Mutating a minibinder against LptE

The target is the LPS-assembly lipoprotein LptE from Pseudomonadota.

Target sequence: MVWAGGFPLRGASSIKMPSELAVMRVTMGGASYPPLLVEVRNALLALGDVRLTDDVSAGVPVLHLHSEFSGSDVLAIDSSGRVSAYVLNYRVDFSLDGTDGKPLLARQAVRLQREYSFDRLNVIATEKQSELLQTEMRRDAAQQILRRLASLNFAHRANGNASQP

Starting binder: DDEDITITIQRDDDDDDTGFTIIVRILDDRGPRRFEFNIFDPDDPPEPDPDSTYNFFLEEFRDIVRDLRDIRRFRRRLRRRLRRFLRRR

Structure prediction before any mutation:
């Protein structure tokens, strides 16, 4: 028995959004523009074929950002009992509703973790590293959200809402 | 009194919105730690996580809208329960 093995050809790494998501609203329910909202909106707009509206009556799919958690915890201590490494944990909960208000993506989370060494002789540099990692994790989370949106399959309309792969 | 736990609660008081931010700073014998929750929709509760510290806070915030009617009582209870949680880890 011979298998004609075919690995799918990989295209460019750019994200391609389904046409059903060409116009969207992104909301956090809050009043301010927290950095997470800015990152997700910028990532969507950078695709070039997605438009965003703030009009709650526009009849478009709605990406909901429900919560954001970040935390630092001790990962390691040295032989003197002093912290030598931290772990940063990051989590964003999100969901997607279709134009009819029914969920296209049920509430789910992106989870990210980064480790960094603590240098007690250079605390300012260590704090800067932590800030940069947190910014990178937020951008990574935005990209992972976009990938989950792009993975929606609307081709099976006879099955109702889009199915996940 | 053995540990220093600071809990800061900020409400987003924009029109028709009830979001809030909770910042917990811990200074104990294991070193400084900081946790920040930005909860934008308290009526749509998040799911559990493999991280036991996240799950501790998730459980404490289950009735957060009701609990924030008495912020002093809530802060005191959270500090006490957090101290107990941290000592068992």

Every structure and outcome here is computed by a prediction model rather than measured.

1. Do E36->H and Y54->K raise predicted binding? They don't; they lower it. In the binder's third strand, H36 keeps the backbone hydrogen bond to the target's S70. On its first helix, Y54 lay against the target's F69 and R91, whereas lysine reaches F69 and N89. Losing an aromatic ring beside R91 may be the cost.

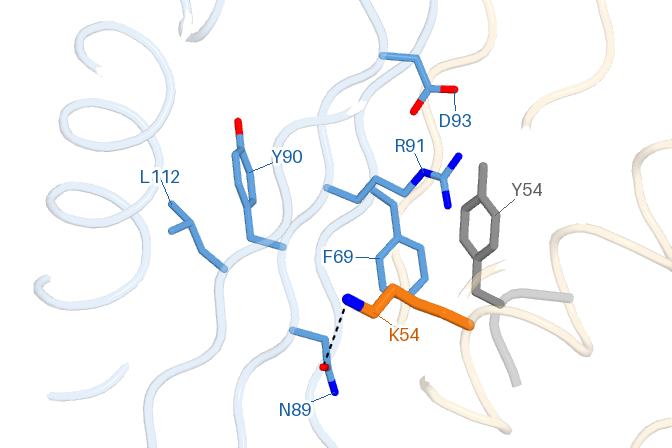
Y54->K near the target's F69, N89 and R91, with the old side chain gray, the new one orange and target residues blue. Throughout, dashed lines are the polar contacts of just the one model drawn; the text counts only contacts that most of the models share.

2. Before ordering E47->Y and D49->H, should we expect them to hurt binding? Yes, predicted binding suffers. The binder's loop residue D49 formed salt bridges with the target's R91 and R111, which histidine only grazes. Y47 trades a backbone hydrogen bond to R91 for contact with the target's R107. Removing two acids beside these arginines probably weakens the attraction.

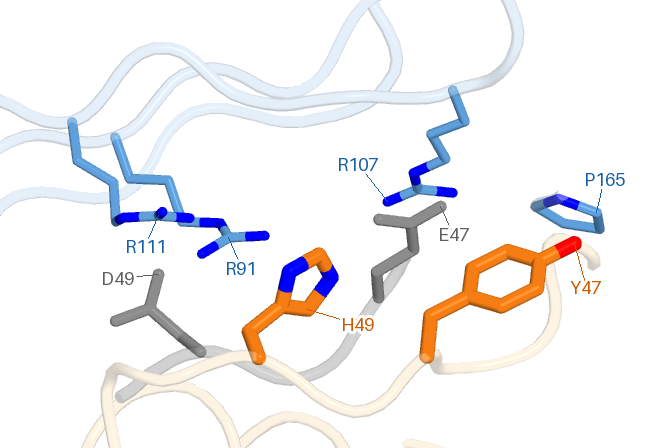
E47->Y and D49->H beside the target's R91, R107 and R111.

3. Would T21->I, F37->I and D70->N be worth keeping? No, predicted binding declines sharply. Binder positions 21 and 70 make no lasting target contact before or after, and I37 in the third strand still meets the target's F69, as phenylalanine did. The contacts don't explain so large a drop.

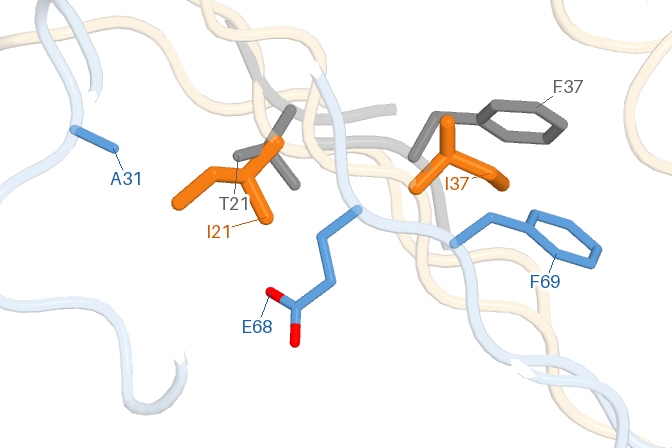
F37->I and T21->I with the target's A31, E68 and F69.

4. What is the expected outcome of P32->F with E47->L? Probably much weaker binding. The binder's P32 and E47 made backbone hydrogen bonds to the target's Y86 and R91, respectively. The model cannot place this variant with confidence, so its new contacts are unknown.

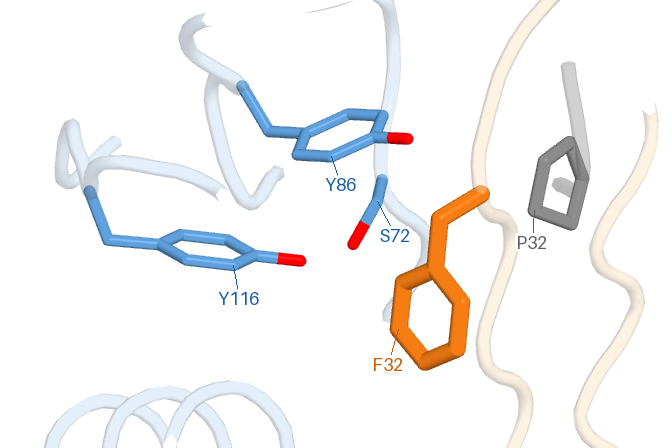
P32->F near the target's S72, Y86 and Y116.

5. Does the variant with D41->N and P50->N gain or lose predicted affinity? Neither; it is about unchanged. In the binder's loop, N41 loses the backbone pairing with the target's H66, and N50 gives up a faint contact with the target's R111. Binder R30 meanwhile picks up the target's V74, V83 and Y86, perhaps compensating.

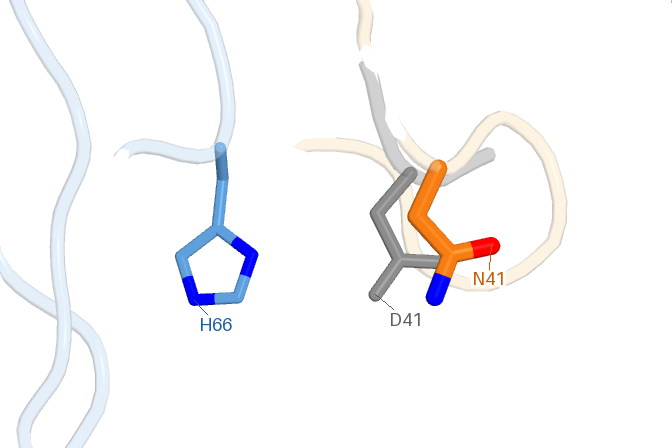
D41->N beside the target's H66.

6. Do F35->Y, F37->L and S52->P raise predicted binding? They do, and this variant becomes the reference. Binder F35 rested on the target's F69 and G71. Tyrosine lies over G71 and S72, adding hydrogen bonds to the S72 backbone and to D73. Binder L37 keeps the F69 contact, while P52 has no steady partner on the target. Elsewhere, binder R30 gains the target's V83 and Y86, although a few backbone hydrogen bonds disappear. The new hydroxyl plausibly suits this polar stretch, but no trial separates the three mutations.

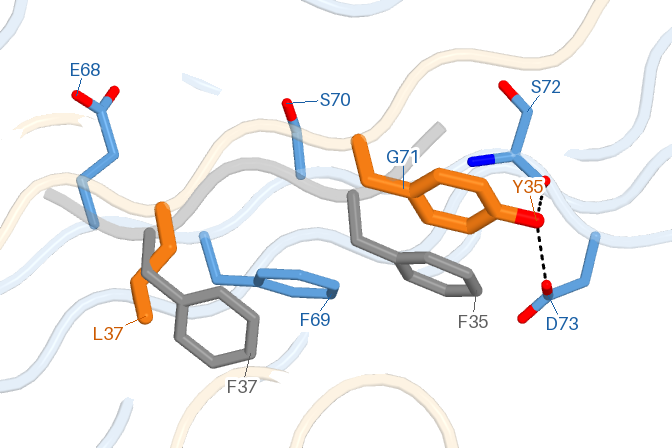
F35->Y and F37->L along the target's strand from E68 to D73.

7. Before ordering D44->H and E47->L, should we expect them to hurt binding? Yes, the prediction falls below the reference. Binder H44 keeps its backbone hydrogen bond to the target's R107 but no longer nestles against it. Binder L47 actually touches more than glutamate did, reaching the target's R91, D93, R107 and Q108. As in trial 2, losing two acids near arginines may be what matters.

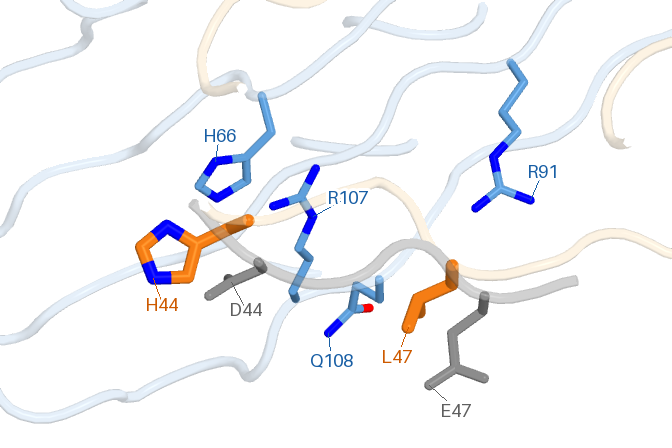
E47->L and D44->H among the target's H66, R91, R107 and Q108.

8. Would Y35->W, E36->F and R89->V be worth adopting? No, predicted binding declines. Binder W35 still bonds to the backbone of the target's S72 but loses the hydrogen bond to D73. F36 keeps its backbone pairing and adds contact with the target's E68 and S70, while the binder's terminal V89 loses a marginal touch on D73. The result fits a role for the tyrosine hydroxyl without proving it.

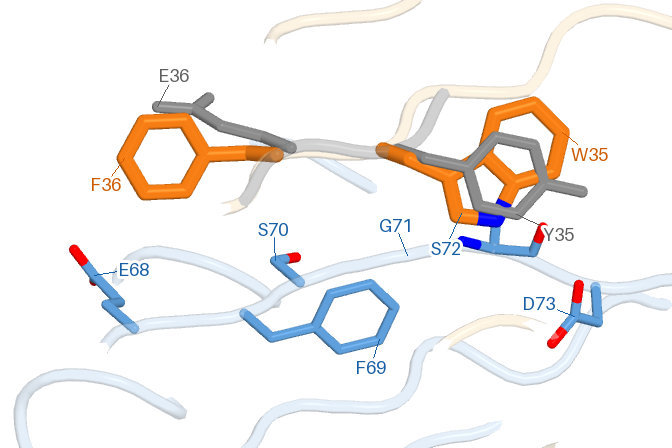
Y35->W and E36->F against the target's E68 to D73.

9. What is the expected outcome of E36->Q, F40->L and D41->Q? Probably a steep loss of binding. Binder Q36 pairs with the target's S70 as before. The binder's loop residue F40 covered the target's M28, H66, S67 and E68, whereas leucine only brushes M28 and H66. Both 40 and 41 lose their backbone bonds to H66. Since trial 5 tolerated that loss at 41, the missing ring is the likelier cause.

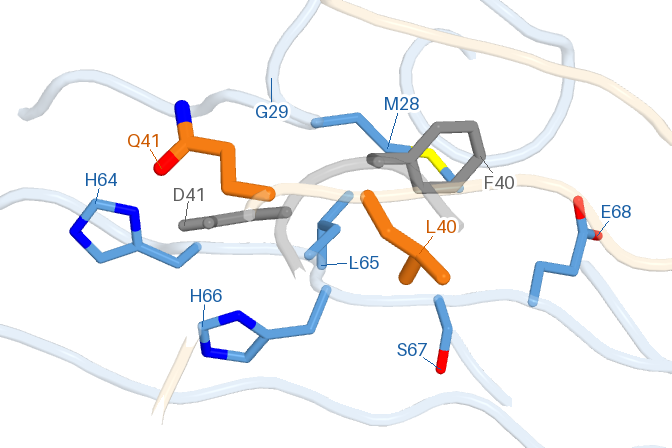
F40->L and D41->Q near the target's M28, H66, S67 and E68.

10. Does the variant with P32->W, D51->L and Y54->V gain or lose predicted affinity? It loses affinity. Binder P32, early in the third strand, sat against the target's F118, V123 and E127, and tryptophan leaves that patch. Binder V54 keeps the target's F69 but lets go of R91. L51 removes an acid from beside the target's D73, but any relief seems outweighed by the lost packing.

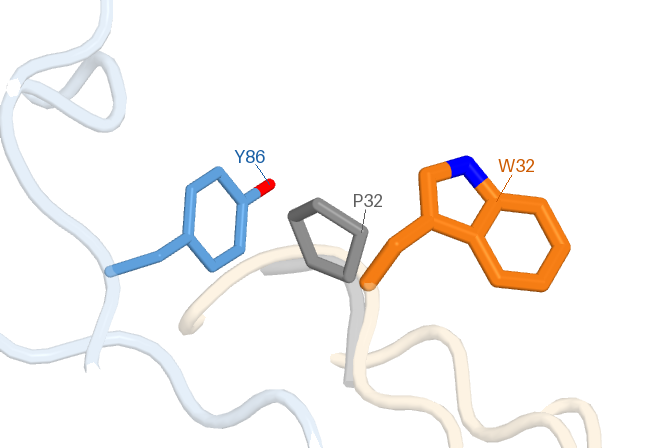
P32->W near the target's Y86, with the old binder laid onto the new pose.

11. Do E47->Q and F57->W raise predicted binding? They don't; they lower it substantially. Binder Q47 gains a backbone hydrogen bond to the target's R91, and W57 on the helix meets the target's F69 as phenylalanine did. Farther off, binder R30 loses the target's V83 and Y86, and P32 loses V123. The bulkier ring may shift the fit, or the lost charge may matter; the local contacts don't settle it.

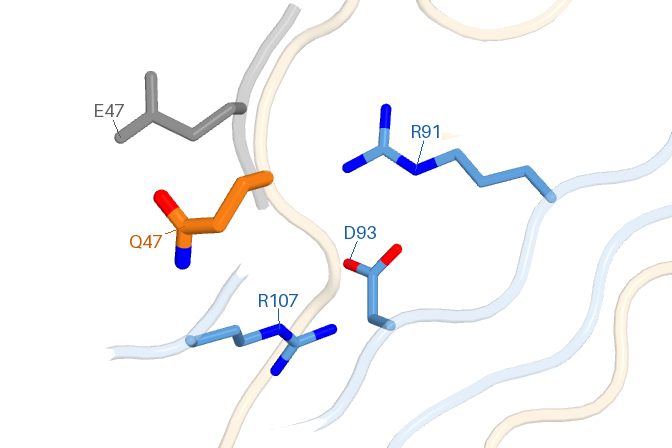
E47->Q with the target's R91, D93 and R107.

12. Before ordering P32->M and N38->R, should we expect them to hurt binding? Yes, predicted binding suffers badly. Binder R38 keeps its backbone pairing with the target's E68 and turns a side-chain hydrogen bond into a salt bridge. Binder M32, however, holds only the target's E127, losing F118 and V123. Every replacement of P32 so far belongs to a losing variant, so its compact, rigid ring may be important.

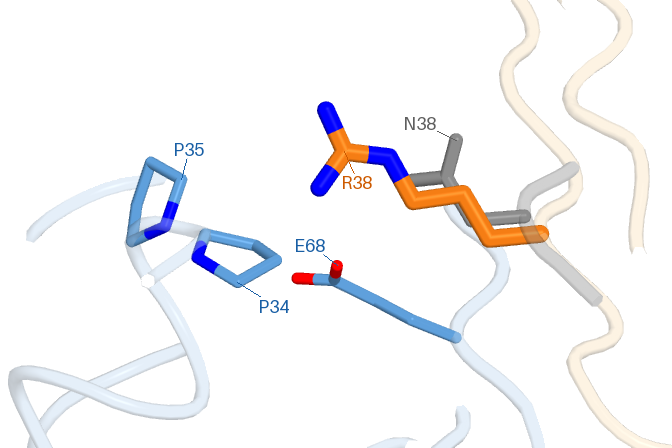
N38->R beside the target's P34, P35 and E68.

13. Would R30->L and D44->N be worth keeping? Not especially; predicted binding barely changes, so the reference stays. In the binder's loop, L30 lies on the target's V74 and V83 and bonds to Y86 through the backbone, just as arginine did. This suggests that the site wants a carbon chain more than a charge. Binder N44 remains hydrogen-bonded to the target's R107.

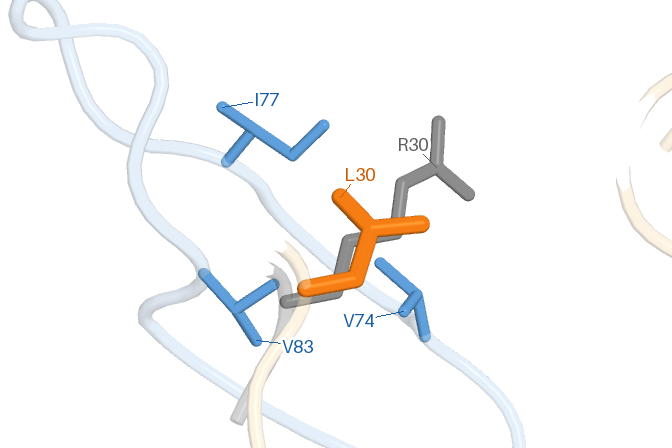
R30->L against the target's V74, I77 and V83.

14. What is the expected outcome of G19->A with I64->L? Probably improved binding, and this becomes the reference. In the binder's second strand, G19 had no steady target contact, and alanine just grazes the target's G29 and G30. Helix position 64 stays out of the interface. Binder D12 now settles against the target's G30 and A31, bonding to the A31 backbone. The gain may be indirect, through a steadier strand or a better packed binder.

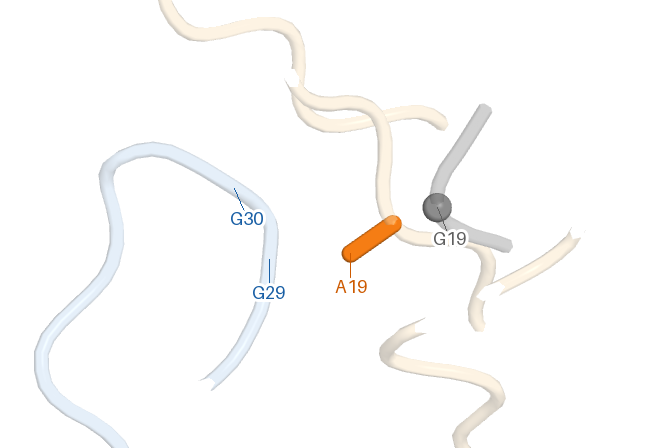
G19->A facing the target's G29 and G30.

15. Does the variant with I39->V, D51->N and D63->E gain or lose predicted affinity? Neither; it stays about level and is not carried forward. Binder V39 skims the target's H66 and S67 as isoleucine did, and position 63 stays clear. Binder N51 removes the negative charge next to the target's D73, which suggests that this repulsion costs little.

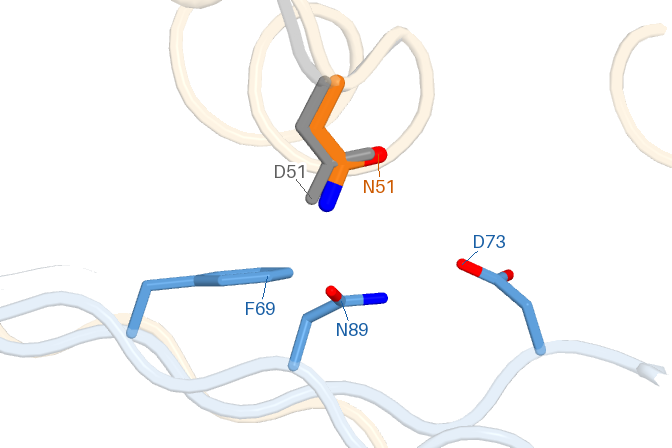
D51->N near the target's F69, D73 and N89.

16. Do D12->E, E36->Y and N38->L raise predicted binding? They don't; it falls sharply. In the binder's first strand, the longer E12 keeps a hydrogen bond to the target's S32 but loses the grip on G30 and A31. Binder Y36 replaces a like-charge approach to the target's E68 with packing. L38 gives up its side-chain bond to E68 and moves onto the target's M28 and P34, which binder F40 also uses. F40 loses several contacts, so crowding may contribute.

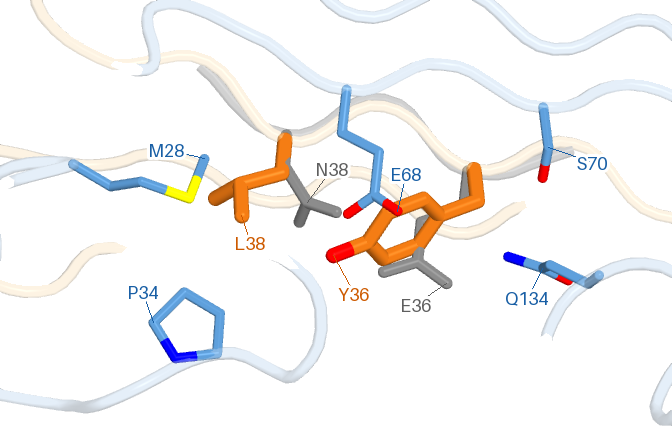
N38->L and E36->Y with the target's M28, P34, E68, S70 and Q134.

The best design comes from trial 14 and carries G19->A, F35->Y, F37->L, S52->P and I64->L. Its predicted binding is far better than the starting binder's, and its modelled interface is confident.

Final binder: DDEDITITIQRDDDDDDTAFTIIVRILDDRGPRRYELNIFDPDDPPEPDPDPTYNFFLEEFRDLVRDLRDIRRFRRRLRRRLRRFLRRR

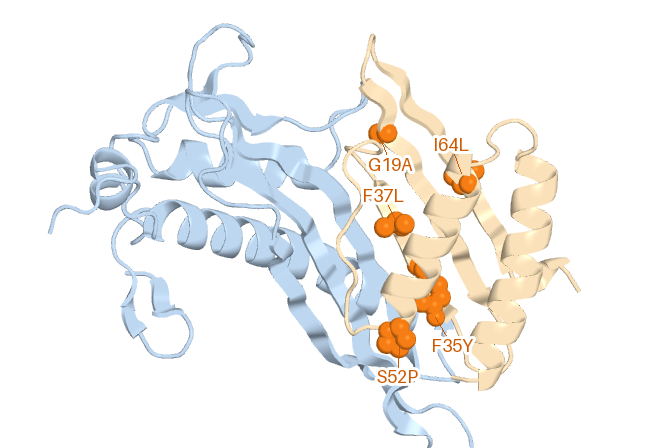
The final complex, with the target pale blue, the binder pale orange and side chains that differ from the start as orange spheres.

The predictions favor a binder strand that pairs with the target's edge from H66 to S72, using the backbone of binder positions 34, 36, 38, 40 and 41. Along it, they favor tyrosine at 35 near the target's S72, asparagine at 38 bonding to E68, and phenylalanine at 40 covering M28, P34 and their neighbors. The target's F69 is best served by the binder's L37, Y54 and F57.

On the flanks, the predictions favor a short acid at binder position 12 for the target's G30 to S32, proline at 32 for F118 and V123, and arginine or leucine at 30 for V74 and V83. They also favor an acidic binder loop, with D49 between the target's R91 and R111, although asparagine is tolerated at 44.

They argue against enlarging binder P32, removing the rings at 40 or 54, and replacing E47. Extra contacts or a new salt bridge do not guarantee a gain. Because every trial combines mutations, each preference for a single position remains an inference.